Editing a minibinder against the flagellar protein FliJ

The target is flagellar FliJ from Bacillota: MVALKRFRFRLQKYLNLKQQEESMRRINLARAQQLYQKQEDVMRSIQKELGNALARMREARQGGLDLDLITMSEYYLRVQKEQQVRQAAVLEEARAELLRRQQEFVNVQKDRKLLERFYDRLWSAYYREFLREEQKNLDEVGLIRFFRQQEEPV

The starting binder is a 68-residue miniprotein: MSREDVHLLRRLSRAQAALARTSPSSPGHRRARRRVVEAWFAIAERIERAVAAGDSDVRRFIALILEI

Co-folded model of the target and the binder:
Amino acid sequence: MVALKRFRFRLQKYLNLKQQEESMRRINLARAQQLYQKQEDVMRSIQKELGNALARMREARQGGLDLDLITMSEYYLRVQKEQQVRQAAVLEEARAELLRRQQEFVNVQKDRKLLERFYDRLWSAYYREFLREEQKNLDEVGLIRFFRQQEEPV
Amino acid sequence: MSREDVHLLRRLSRAQAALARTSPSSPGHRRARRRVVEAWFAIAERIERAVAAGDSDVRRFIALILEI
Repeated sequence: MVALKRFRFRLQKYLNLKQQEESMRRINLARAQQLYQKQEDVMRSIQKELGNALARMREARQGGLDLDLITMSEYYLRVQKEQQVRQAAVLEEARAELLRRQQEFVNVQKDRKLLERFYDRLWSAYYREFLREEQKNLDEVGLIRFFRQQEEPV
Repeated sequence: MSREDVHLLRRLSRAQAALARTSPSSPGHRRARRRVVEAWFAIAERIERAVAAGDSDVRRFIALILEI
């Protein structure tokens, strides 16, 4: 028997799993992007406060002889510089995490796209032969109807 | 690329060549068309097994097929 088998893409379940994984990785990537943006905003706030601390130190030194104020201003400036260094490490870790999530997403997306392109090639090969079979069947039906008309005088 | 993978690609190539040698009116033309489709499905079965086994080479195999 030479009948054309019904089309069945046995990797459909695997393709569905890859699509689900891609969606999860997209969400993870979005969360890492949001976290990185949040840490950038924290760094910007620290840098602004550092600028304010420097301005207050300049004013304190112009205004005179309050040694306690100068000492506390120097301490506050040191605390802000330490926070900037600490936040730089946090920001670098968030950047590294973002890059990891981006690579994970790109890799899964590549896998999903390859499977979809393979499905398209397999379907195209099958459908082309299916259409040729249907055209042949239609031609045979047309020939049978034509010969019956010739055999049945009016 | 494994020996099985080479044989699957060779099977597809031979089936396509056999189809090209048959005329549409010949008794074997329908069978030749069928063998091309069967060669494609044999490749799909190999890919399914590789995916189930977690074989990292399957991505490379699919990419090679798609270049043809």

All structures and binding outcomes described here come from computational prediction, not from measurement.

The first design carries E48M, and predicted affinity is essentially unchanged. Glu48, on the binder's second helix, lies against target Arg10 and Leu11. Methionine keeps both contacts and also reaches target Phe7, but the added hydrophobic contact brings no evident benefit, so the starting binder remains the parent sequence.

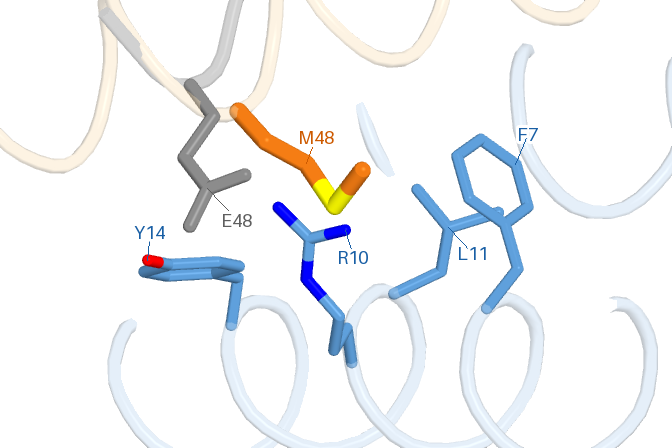
E48M beside target Phe7, Arg10, Leu11 and Tyr14, with the old side chain in gray, the new one in orange and target residues in blue. The close-ups each come from a single predicted structure, whose polar contacts are dashed; the discussion ignores those that don't recur across predictions.

With I47V+A63P, predicted affinity decreases. In the parent, Ile47 on the second helix rests on target Leu11 and Phe118, while Ala63 on the third helix only grazes target Leu114. The edited binder cannot be placed reliably, so its contacts are unknown. Proline may disrupt the helix, though its effect cannot be separated from that of the shorter valine.

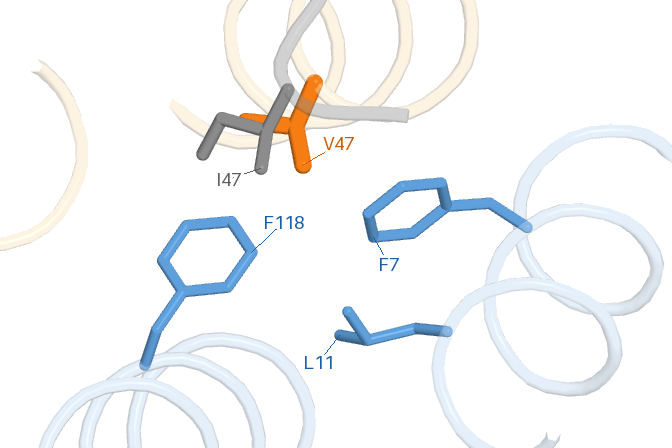
I47V with target Phe7, Leu11 and Phe118.

A63L leaves predicted affinity about where it was. Leucine makes fuller contact with target Leu114 than alanine does, but binder Arg59, Ile62 and Leu66 already touch that residue, perhaps leaving little to gain. Ala63 stays.

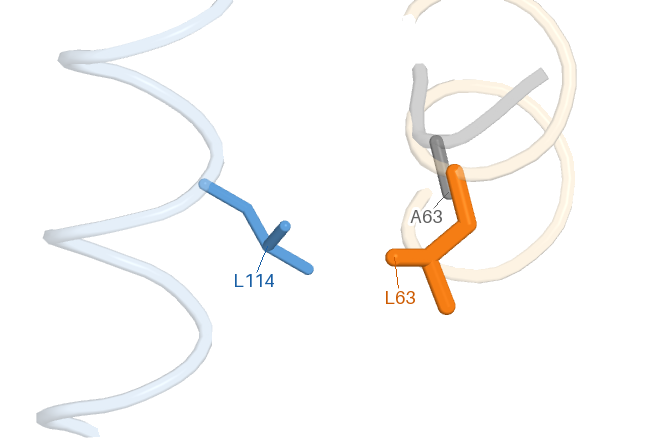
A63L next to target Leu114.

Predicted affinity decreases for I62R+L66I, both on the third helix. Ile62 normally meets target Leu114, and Leu66 lies across target Leu114, Arg117 and Arg121, with a hydrogen bond from its backbone to Arg121. No dependable model of the new complex emerges. A positive charge may be poorly suited to a hydrophobic patch bordered by arginines, but either edit could be responsible.

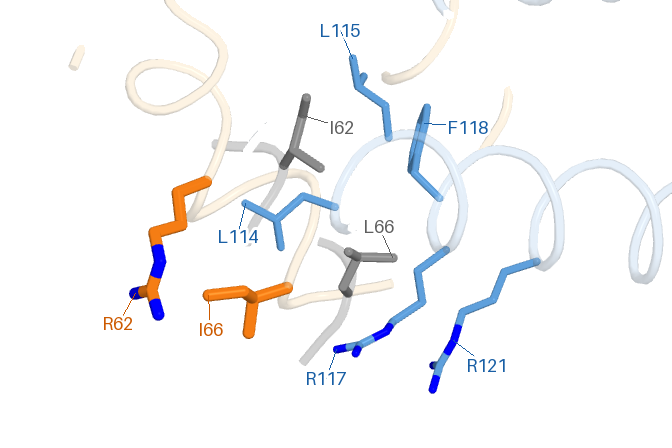
I62R+L66I among target Leu114, Leu115, Arg117, Phe118 and Arg121.

R30E reverses a charge on the second helix, and predicted affinity increases. Arg30 forms a salt bridge with target Glu133, whereas Glu30 pairs with target Lys136, despite sitting near the like charge of Glu133. Farther along, binder Phe41 gains contact with target Leu4, and binder Glu48 with target Phe7. The new pairing may seat this arginine-rich helix more favorably. This design becomes the parent sequence.

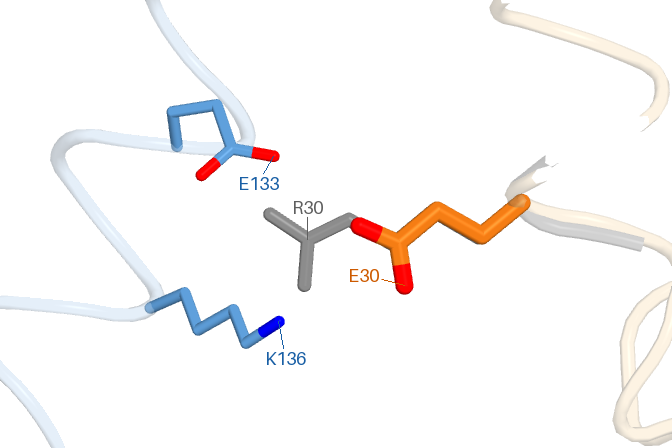
R30E with target Glu133 and Lys136, the old binder superimposed on the new pose.

For A44Q+V51F, also on the second helix, predicted affinity increases. Ala44 sits against target Phe7, Phe118 and Leu122. Glutamine keeps the latter two contacts, adds target Phe9 and Arg10, and hydrogen-bonds to the backbone of Arg8 and Arg10 in the target's N-terminal loop. Its amide can both donate and accept hydrogen bonds, which suits exposed backbone. Phe51 retains valine's contact with target Tyr14 and extends to Leu115. Either edit or both may account for the gain, and both join R30E in the parent sequence.

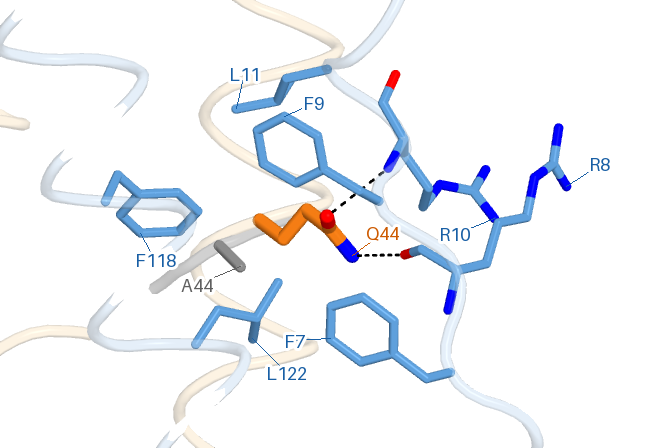
A44Q amid target Phe7, Arg8, Phe9, Arg10, Leu11, Phe118 and Leu122.

R33H makes no appreciable difference to predicted affinity. Arg33, on the second helix, forms a salt bridge with target Glu129 but also lies against the like-charged Arg132. Histidine gives up both for a contact with target Arg128. Losing an attraction and a repulsion together may roughly cancel, and the edit is not kept.

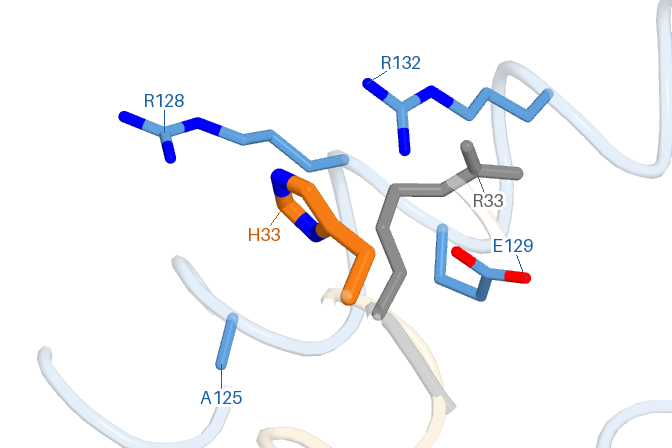
R33H near target Ala125, Arg128, Glu129 and Arg132.

Predicted affinity holds steady with I47A. Alanine still touches target Leu11 but no longer reaches Phe118. Binder Phe51 and Ile62 pick up contacts with Leu11 and Phe118, respectively, which may compensate. Ile47 stays, but this tolerance makes proline the likelier culprit in I47V+A63P, although that design had a different parent.

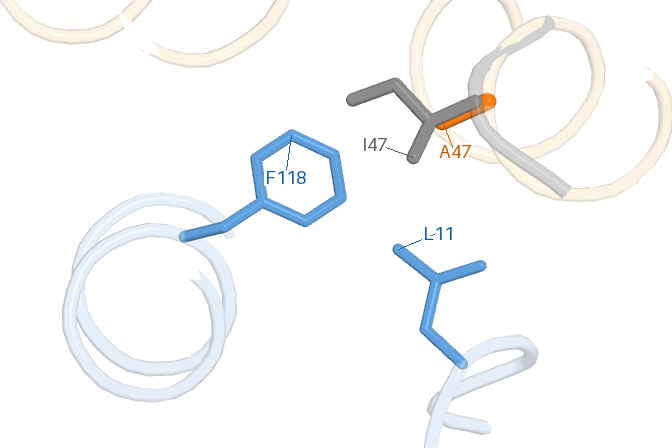
I47A beside target Leu11 and Phe118.

With F41V, predicted affinity decreases sharply. Phe41 projects from the second helix onto target Leu122 and Tyr126, whereas valine finds no consistent partner. Binder Arg34 also loses its salt bridges to target Glu129 and Glu133, and binder Gln44 loses contact with target Phe9. The aromatic ring appears to be an anchor that valine is too short to replace.

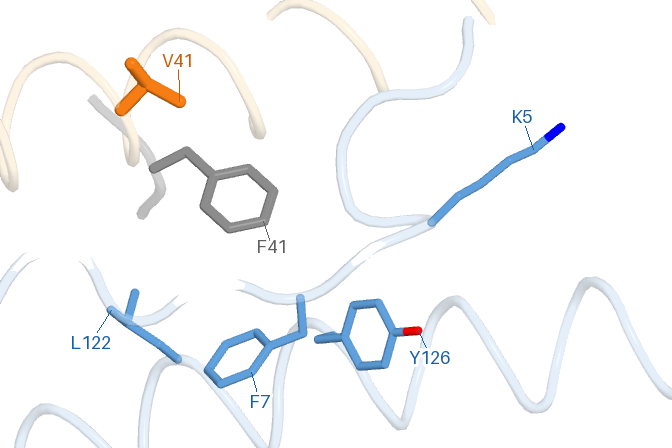
F41V with target Lys5, Phe7, Leu122 and Tyr126.

Q16R, on the first helix, leaves predicted affinity much the same. Gln16 only brushes target Arg121, and arginine puts a like charge near it. The position is probably peripheral enough for that repulsion to matter little. The parent keeps glutamine.

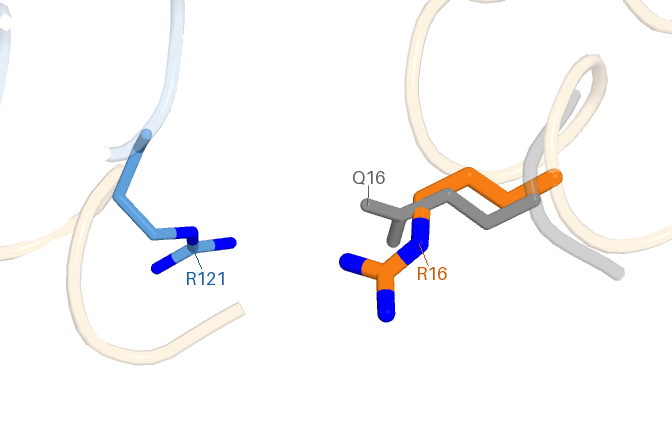
Q16R near target Arg121.

Q44D produces a large decrease in predicted affinity. Aspartate keeps the hydrogen bond to the backbone of target Arg10 and even adds a salt bridge to that residue, but loses the bond to target Arg8 and the contact with Phe9. It is shorter than glutamine and cannot donate a side-chain hydrogen bond, and its charge is probably costly beside target Phe118 and Leu122.

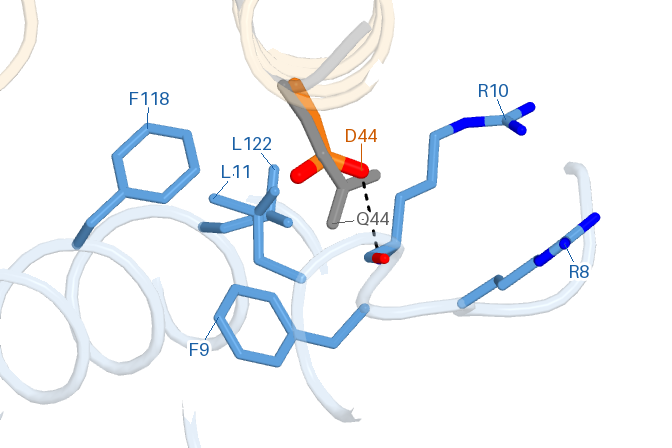
Q44D among target Arg8, Phe9, Arg10, Leu11, Phe118 and Leu122.

When the same position takes Q44W, predicted affinity decreases steeply. Tryptophan lies against target Leu11, Tyr14 and Phe118 but makes neither hydrogen bond to the loop, and binder Ile47 loses contact with Leu11. Together with the aspartate result, this suggests that the site favors glutamine's reach and neutral amide over charge or bulk. Gln44 remains.

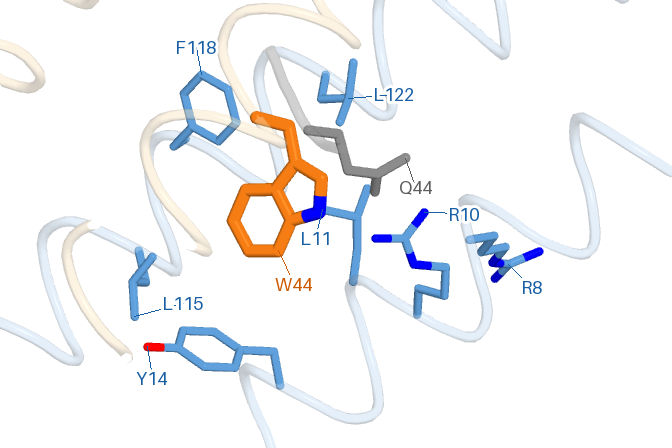
Q44W among target Arg8, Arg10, Leu11, Tyr14, Leu115, Phe118 and Leu122.

R34I has little effect on predicted affinity. Arg34, on the second helix, hydrogen-bonds to the backbone of target Val2 and pairs with target Glu129 and Glu133, while isoleucine simply rests against Val2. Binder Arg33 and Val37 gain packing against Glu129. Either these contacts compensate or the salt bridges contribute little, and the edit is set aside.

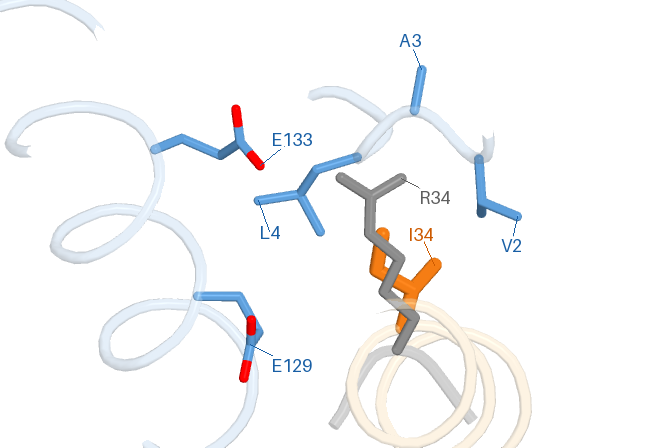
R34I with target Val2, Ala3, Leu4, Glu129 and Glu133.

The E30L design roughly matches the parent sequence in predicted affinity. Leucine gives up the salt bridge to target Lys136, but avoids repulsion from target Glu129 and Glu133 and leans on Arg132. Binder Arg33 also loses its bridge to Glu129. Glu30 is retained, although the earlier gain may owe more to removing arginine than to pairing with Lys136.

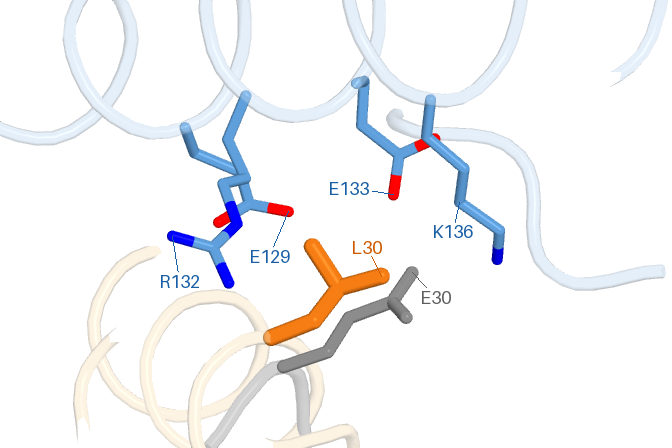
E30L near target Glu129, Arg132, Glu133 and Lys136.

With W40L, on the second helix, predicted affinity increases. Trp40 covers target Phe118, Arg121, Leu122 and Ala125, while leucine touches only Arg121 and Leu122. On the binder's third helix, Ile65 now meets Phe118, and its backbone takes over the hydrogen bond to Arg121 from Leu66. The smaller side chain may let that helix settle better against the target. W40L enters the parent sequence.

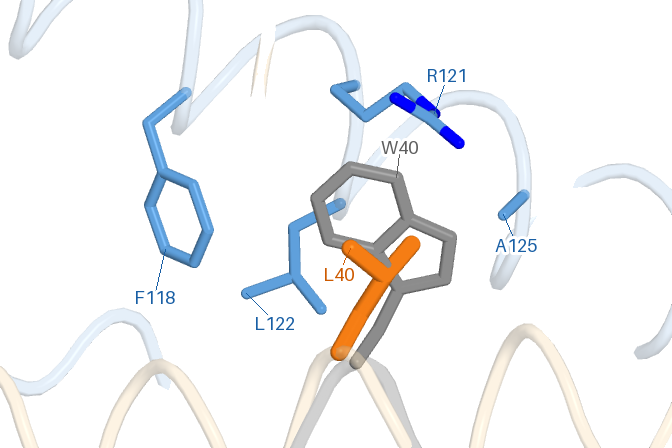
W40L against target Phe118, Arg121, Leu122 and Ala125.

After I65A, predicted affinity is about the same. Alanine loses the contact with target Phe118 and the backbone hydrogen bond to target Arg121, which it now only skims. Ile65 stays, but its contacts seem insufficient to explain the benefit of W40L, whose cause remains uncertain.

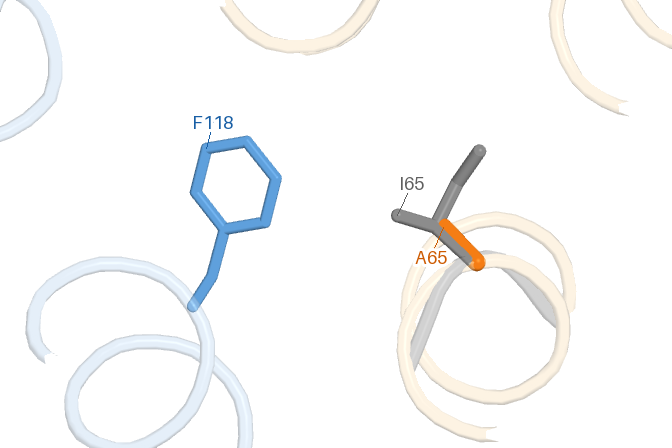
I65A beside target Phe118.

Q16R, now made in the parent containing Leu40, brings no clear change in predicted affinity. As before, a glancing contact with target Arg121 becomes a close approach of like charges, and the edit is not carried forward.

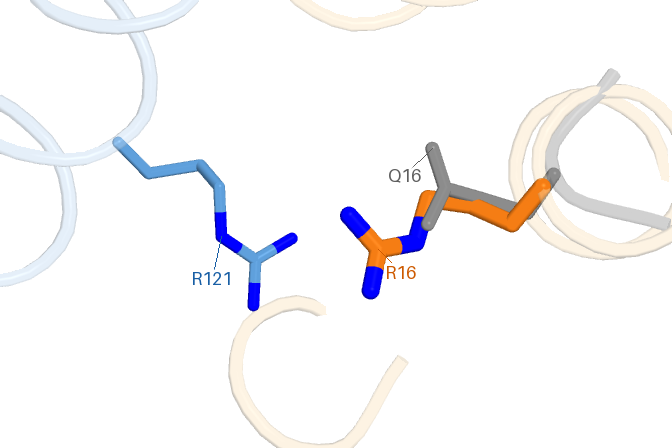
Q16R alongside target Arg121.

The best design carries R30E+W40L+A44Q+V51F, with a large increase in predicted affinity over the start and a confidently modelled interface. Its sequence is: MSREDVHLLRRLSRAQAALARTSPSSPGHERARRRVVEALFAIQERIERAFAAGDSDVRRFIALILEI

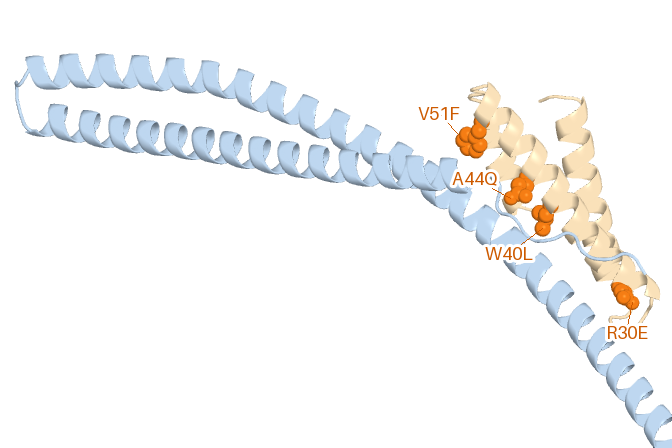
The whole final complex, with the target in pale blue, the binder in pale orange and side chains that differ from the start as orange spheres.

Against FliJ, the predictions favor a binder helix that covers the hydrophobic surface around target Phe118, Leu122 and Tyr126 while holding the N-terminal loop by its backbone. Binder positions 41 and 44 show the clearest preferences: phenylalanine at 41 to reach Leu122 and Tyr126, and glutamine at 44 to bond with target Arg8 and Arg10. Leucine is favored over tryptophan at 40. Phenylalanine at 51 fits against target Tyr14 and Leu115, though its separate contribution is untested. On the third helix, hydrophobic Ile62 and Leu66 cover target Leu114, and Arg59 pairs with target Asp111.

At binder position 30, the predictions favor glutamate over arginine, and leucine does about as well as glutamate. Positions 16, 33, 34, 47, 48, 63 and 65 tolerate the single edits tried, without benefit. The changes to avoid are shrinking Phe41 to valine and replacing Gln44 with aspartate or tryptophan. Proline at 63 and arginine at 62 also look unfavorable, with less certainty because each appears only alongside another edit.